# Designing a minibinder against a sea anemone cyclase-associated protein

The target is adenylyl cyclase-associated protein 1-like isoform X1 from Actiniaria, possibly a single domain of it. Its site is mostly helical, mixing charged and polar side chains with hydrophobic patches and a short stretch of loop.

Target sequence: MASASVQGYDEVLKGQFAVYKKISEQIGGDVKEQSDLVKQALDAERAFLVTAAGRAKPSQDELTKMLEETSKKMNAVEEFRNKNRGSKQFNHLSSVSEGIGALGWVVAPMKPDAFVKEKINAAEFYTNRVLKDFKDQDAKHADWVKAFLGALKELEAYTKKHHSAALTWGK

Starting binder, 69 residues: SDADLERAVEEAARHLRIAARAYRRAKSDGGSSPAEIERYRRRLRRLMFIYKWSFDPDTFREILRRVAQ

Co-folded model of the target and the binder:
Amino acid sequence: MASASVQGYDEVLKGQFAVYKKISEQIGGDVKEQSDLVKQALDAERAFLVTAAGRAKPSQDELTKMLEETSKKMNAVEEFRNKNRGSKQFNHLSSVSEGIGALGWVVAPMKPDAFVKEKINAAEFYTNRVLKDFKDQDAKHADWVKAFLGALKELEAYTKKHHSAALTWGK
Amino acid sequence: SDADLERAVEEAARHLRIAARAYRRAKSDGGSSPAEIERYRRRLRRLMFIYKWSFDPDTFREILRRVAQ
């Protein structure tokens, strides 16, 4: 049975992140491919949180090793955006690249929920462009924006509930 | 607070500077094995990834500027 903090993270994954992933698949193209990378980053962070829930806070050297996979997967999301600067979906990719930085809450030098909120704001710069670019088109892009920002807001609430001062270690 | 952020920026810059100098010394030092050089490189890379995602982009650029000093 997973700890309460891991169970809370799983509720975030099953919520608006799942809706974001589904709509990304419906949009297709680069948005779909980037959403696969996002899922990998979310899963890597879950594995880290499982380990963190069962142990005391480590040394800084050990912490950096524990986060290597999460960091690689987050970087892959940003690199995919950087490799696709000509994409018709570039503003989608950019909003996700900014928003994935929210997973850095685990090492942020500030309250986790405040850190996630800053990443939501950074993502909104680009989601506002998505809404403008696709306003007269298929409603799925507006639904996509709602799901992605909603997912980050669920993560913010999760961090406020379970990690209010900083990442909570198991001991 | 702004004081807490400044301390975090200084600590990040200090850690990165130490790691970067260790890597450069190992690369230029005839006494370091390839395996030792790679361990220093991996440590530097891991710290770079962590701090890149811990701070906003402008703050991370400032950290890198301080490391270069």
């Amino acid at each position: 049975m997973a700890s309460a903090s891991v169970q809370g993270y799983d509720e975030v994954l099953k919520g608006q992140f799942a809706v974001y992933k589904k709509i990304s698949e419906q949009i297709g193209g680069d948005v779909k491919e980037q959403s696969d990378l996002v899922k990998q980053a979310l899963d890597a962070e879950r594995a880290f949180l499982v380990t963190a829930a069962g142990r005391a806070k480590p040394s800084q050297d050990e912490l950096t090793k524990m986060l290597e996979e999460t960091s690689k997967k987050m970087n892959a999301v940003e690199e995919f955006r950087n490799k696709n600067r000509g994409s018709k979906q570039f503003n989608h990719l950019s909003s996700v690249s900014e928003g994935i930085g929210a997973l850095g809450w685990v090492v942020a030098p500030m309250k986790p929920d405040a850190f996630v909120k800053e990443k939501i704001n950074a993502a909104e710069f680009y989601t506002n462009r998505v809404l403008k670019d696709f306003k007269d088109q298929d409603a799925k892009h507006a639904d996509w924006v709602k799901a992605f920002l909603g997912a980050l807001k669920e993560l913010e609430a999760y961090t406020k509930k379970h990690h209010s001062a900083a990442l909570t270690w198991g001991k | 607070s702004d004081a807490d952020l400044e301390r975090a920026v200084e600590e990040a810059a200090r850690h990165l500077r130490i790691a970067a100098r260790a890597y450069r010394r190992a690369k230029s030092d005839g006494g370091s094995s390839p395996a030792e050089i790679e361990r220093y490189r991996r440590r530097l890379r891991r710290l770079m990834f962590i701090y890149k995602w811990s701070f906003d982009p402008d703050t991370f650029r400032e950290i890198l500027r301080r490391v270069a000093q």

All structures and binding effects here are computed predictions, so experiments might show something different. Each step mutates the current lead, the best design so far.

## Step 1

Problem: The starting design has no reliable modelled pose, so its contacts are unknown. What follows when Y51F removes a hydroxyl from its second helix?

Solution: Predicted binding is reduced. The pose stays uncertain, so no contact explains the loss.

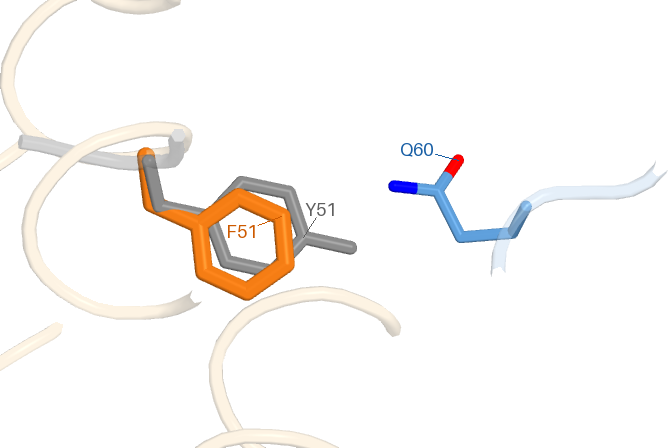
Y51F with target Gln60, showing the old side chain in gray, the new in orange and target residues in blue. In every panel, a dashed line is a polar contact in that particular model; a bond that most other predictions lack is treated as absent in the text.

## Step 2

Problem: K52H replaces a long, positive side chain in the binder's second helix with an imidazole ring. How does it fare?

Solution: The mutation is predicted to be deleterious, with no dependable pose to show why.

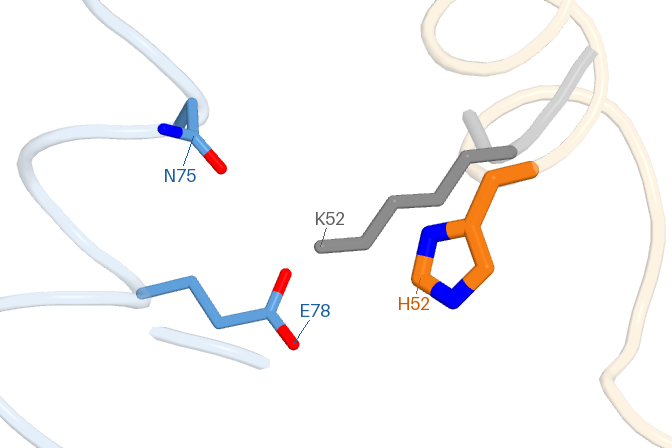
K52H with target Asn75 and Glu78.

## Step 3

Problem: What if Y51H gives the binder a smaller ring that can still form hydrogen bonds?

Solution: Predicted affinity decreases, and placement remains unclear. Since phenylalanine also loses, tyrosine's length and hydroxyl may both matter.

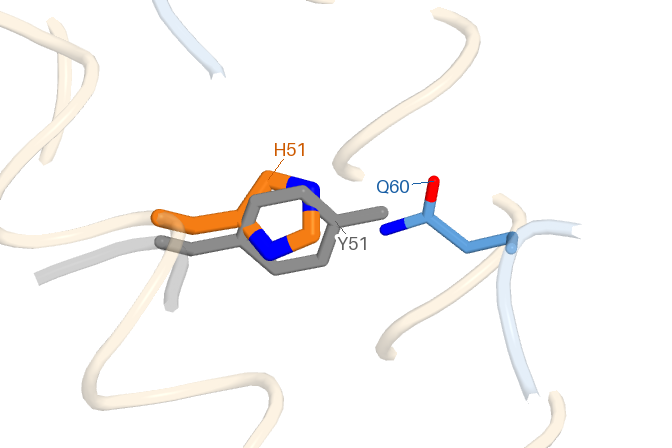
Y51H with target Gln60.

## Step 4

Problem: W53R trades a broad aromatic ring in the binder's second helix for a flexible cation. What is the effect?

Solution: Predicted binding is reduced. The ring may be useful, though neither design docks clearly.

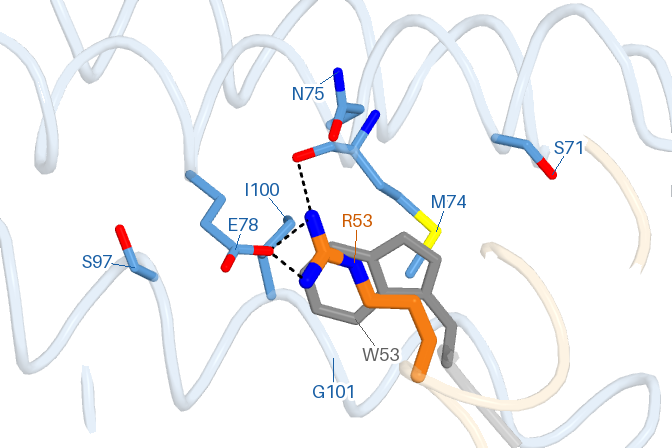
W53R with target residues including Met74, Asn75, Glu78 and Ile100.

## Step 5

Problem: K52L makes binder position 52 hydrophobic. How does the design respond?

Solution: Predicted affinity falls, although leucine generally suits helices. The contacts remain unresolved.

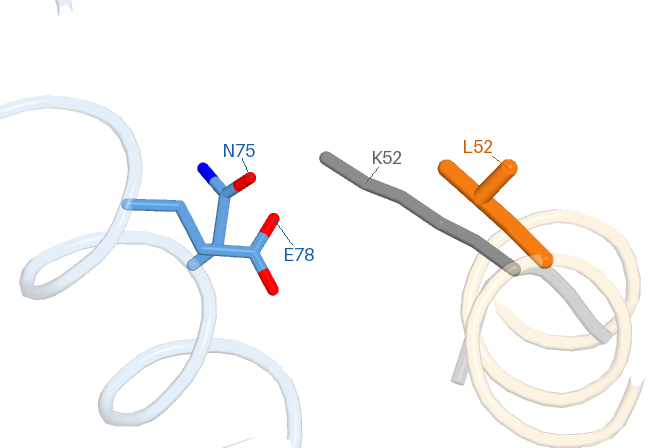
K52L with target Asn75 and Glu78.

## Step 6

Problem: A8L enlarges a small side chain in the binder's first helix. What happens?

Solution: This is predicted to be deleterious. Crowding is one possibility, but there is no trustworthy pose to check.

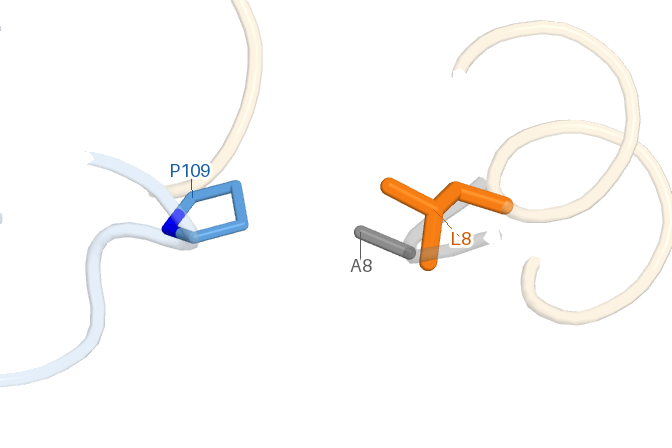
A8L with target Pro109.

## Step 7

Problem: What does reversing a binder charge with K52E do?

Solution: Predicted binding is reduced, and the pose is still undefined. Histidine, leucine and glutamate all lose to lysine, suggesting a preference for its positive charge.

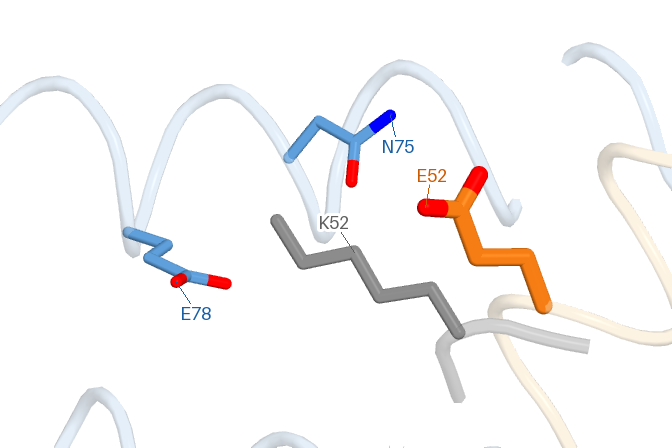
K52E with target Asn75 and Glu78.

## Step 8

Problem: S54N exchanges a hydroxyl for a larger amide late in the binder's second helix. What results?

Solution: Predicted affinity decreases. Without a settled pose, the cause is unclear.

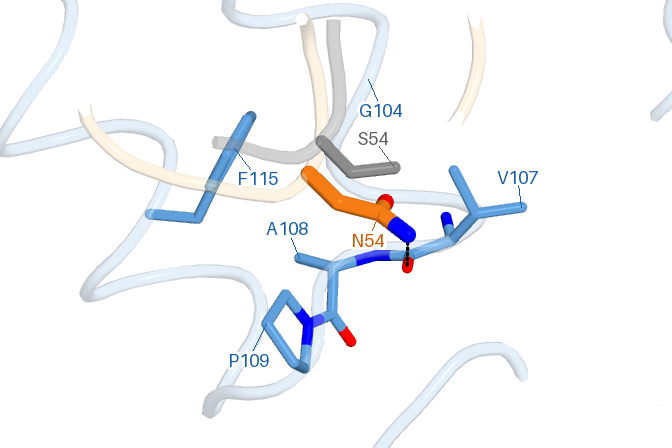
S54N with target Gly104, Val107, Ala108, Pro109 and Phe115.

## Step 9

Problem: R43Y replaces a positive charge in the binder's second helix with a polar aromatic ring. Does it matter?

Solution: The mutation is predicted to be roughly neutral. Docking stays uncertain, and arginine is retained.

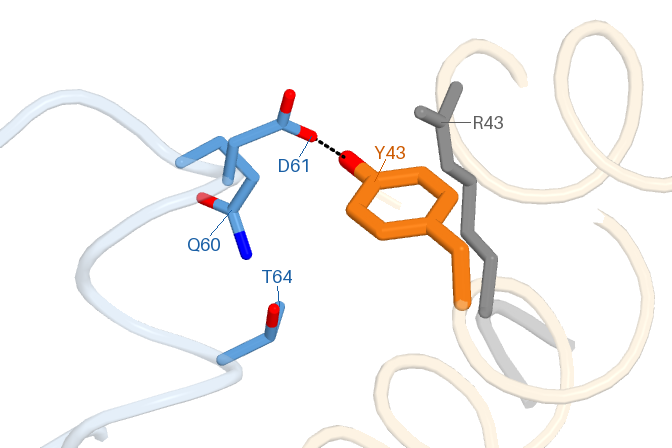
R43Y with target Gln60, Asp61 and Thr64.

## Step 10

Problem: How does the binder fare when S54L introduces a branched hydrocarbon?

Solution: Predicted binding is reduced, again without a clear pose. Both polar asparagine and nonpolar leucine lose here, so size may be the difficulty.

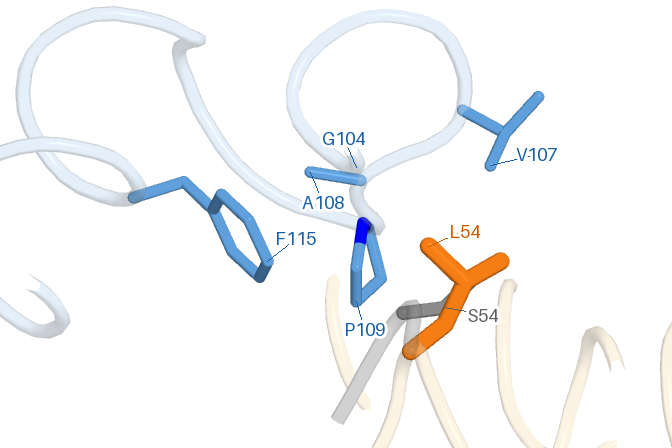
S54L with target Gly104, Val107, Ala108, Pro109 and Phe115.

## Step 11

Problem: Leu47, in the binder's second helix, has no established contacts. What happens when L47H puts a polar ring there?

Solution: Predicted binding is greatly improved, and this becomes the current lead. The binder now has a credible pose, with His47 hydrogen bonding to target Asp61 and resting against Thr64. Leucine's side chain cannot make that bond, which plausibly helps fix the helix in place.

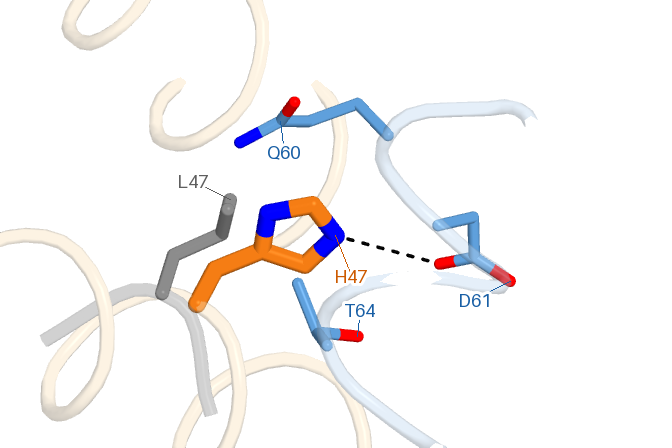
L47H with target Gln60, Asp61 and Thr64.

## Step 12

Problem: In the current lead, Trp53 lies against target Ser71, Met74, Asn75, Glu78 and Gly101, and hydrogen bonds to Asn75. What does W53V do?

Solution: Predicted affinity decreases sharply. Valine reaches only Met74. Elsewhere, binder Arg46 and Lys52 lose hydrogen bonds to target Thr64 and Asn75 respectively, and binder Ile50 leaves target Leu63. Together with W53R, this suggests that the broad indole ring anchors the wider interface.

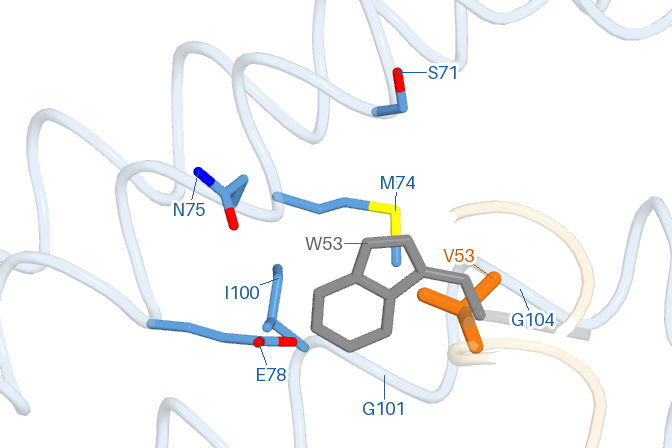
W53V with target residues including Ser71, Met74, Asn75 and Glu78.

## Step 13

Problem: Phe49, in the binder's second helix, touches target Asn75. How does the small, acidic replacement F49D compare?

Solution: It is predicted to be beneficial and joins L47H in the current lead. Asp49 contacts target Ser71 and hydrogen bonds to Asn75. A carboxylate probably suits this polar patch better than a phenyl ring.

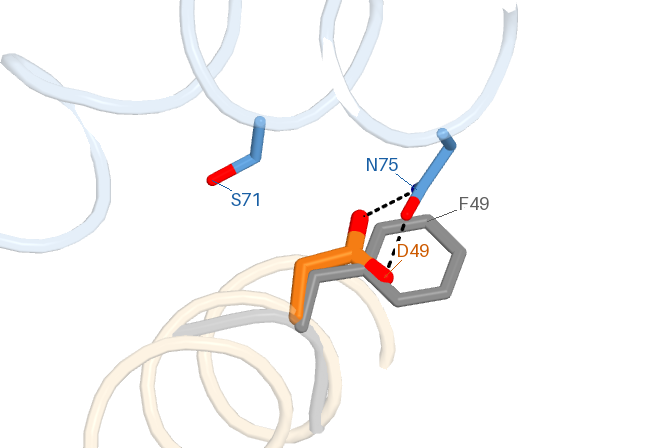
F49D with target Ser71 and Asn75.

## Step 14

Problem: Binder Ser54 sits against target Val107. What if S54A removes its hydroxyl?

Solution: Predicted binding is essentially unchanged, and serine stays. Alanine keeps the Val107 contact. Small size seems more important than the hydroxyl, consistent with the losses for asparagine and leucine.

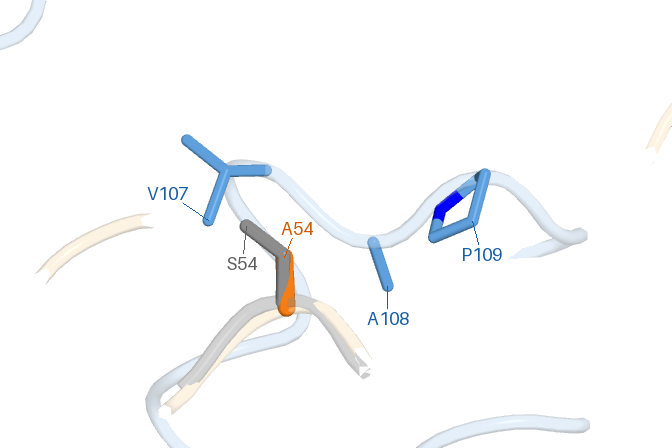
S54A with target Val107, Ala108 and Pro109.

## Step 15

Problem: Binder Arg43 lies against target Asp61 and forms a salt bridge with it. What is the effect of R43F?

Solution: The mutation is predicted to be strongly deleterious. Phenylalanine still touches Asp61 but cannot pair with its charge, the likely cause. R43Y may have been neutral because the starting design had no stable salt bridge to lose.

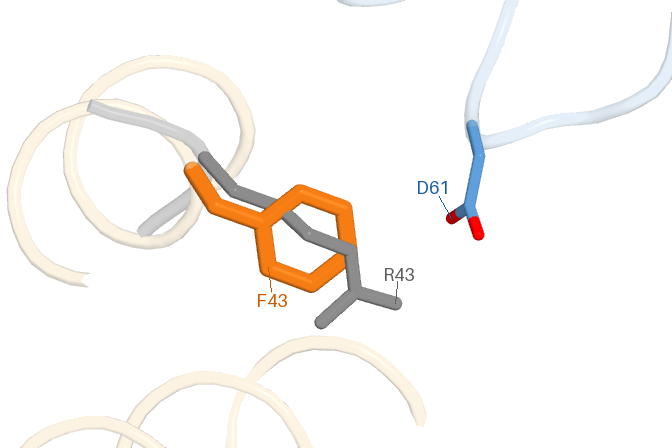
R43F with target Asp61.

## Step 16

Problem: Binder His47 hydrogen bonds to target Asp61 and contacts Thr64. How does H47S, with a smaller polar group, perform?

Solution: Predicted binding is greatly reduced. Serine makes no lasting target contact, while binder Arg43 and Ile50 lose their packing against target Asp61 and Leu63 respectively. The position apparently needs both reach, which serine lacks, and hydrogen bonding, which leucine lacks.

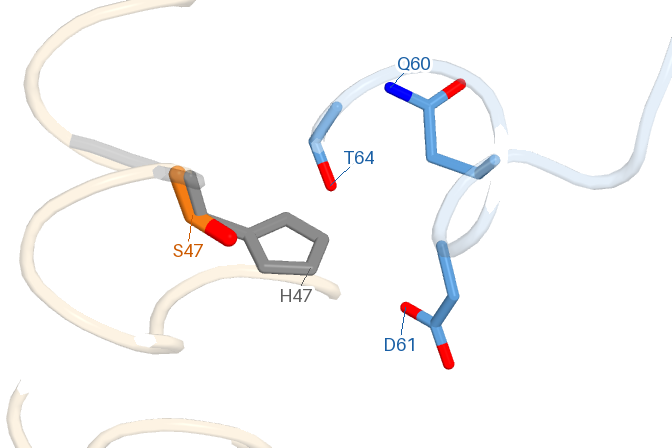
H47S with target Gln60, Asp61 and Thr64.

## Step 17

Problem: Ile50, in the binder's second helix, nestles among target Leu63, Thr64, Leu67 and Val107. What comes of moving its branch point with I50L?

Solution: Predicted affinity is about the same, so isoleucine stays. Leucine touches only Thr64 and Val107, suggesting some tolerance in how this patch is covered.

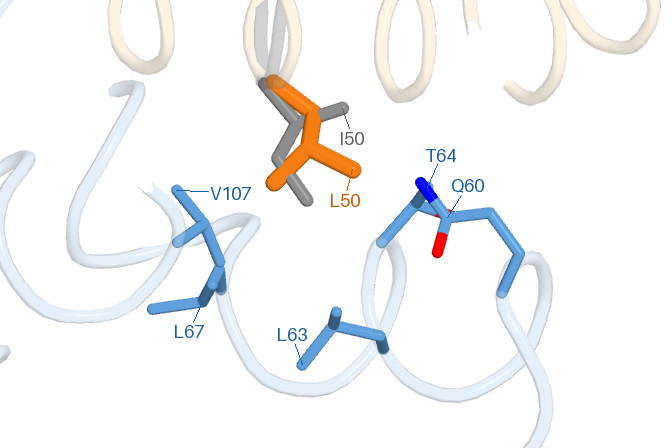
I50L with target Gln60, Leu63, Thr64, Leu67 and Val107.

## The resulting design

The best design carries L47H+F49D. Its predicted binding is greatly improved over the start, and its interface is modelled with confidence.

Final sequence: SDADLERAVEEAARHLRIAARAYRRAKSDGGSSPAEIERYRRRLRRHMDIYKWSFDPDTFREILRRVAQ

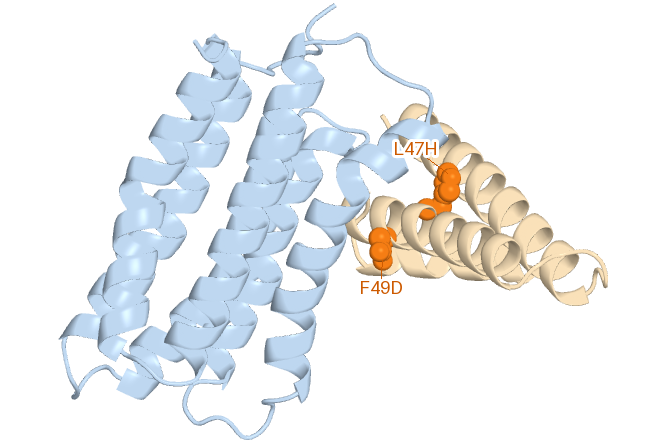
The final complex, with the target pale blue, the binder pale orange and the L47H+F49D side chains as orange spheres.

## What this target wants from a binder

The predictions favor an interface carried mainly by the binder's second helix. Target Asp61 is best served by a positive side chain at binder position 43 and a hydrogen-bonding residue with histidine's reach at 47. Around target Met74 and Asn75, they favor tryptophan at binder position 53 and a hydrogen-bond acceptor such as aspartate at 49. Against target Val107, binder position 50 accepts isoleucine or leucine, and 54 accepts serine or alanine.

The final model also suggests reasons for the early losses, though those arose without a reliable pose. Binder Tyr51 hydrogen bonds to target Gln60, binder Lys52 hydrogen bonds to target Asn75 and forms a salt bridge with Glu78, and binder Ala8 rests against target Pro109.

On the binder, the predictions argue against adding bulk at 8 or 54, giving up Tyr51, removing the positive charge at 43 or 52, and shrinking His47 or Trp53.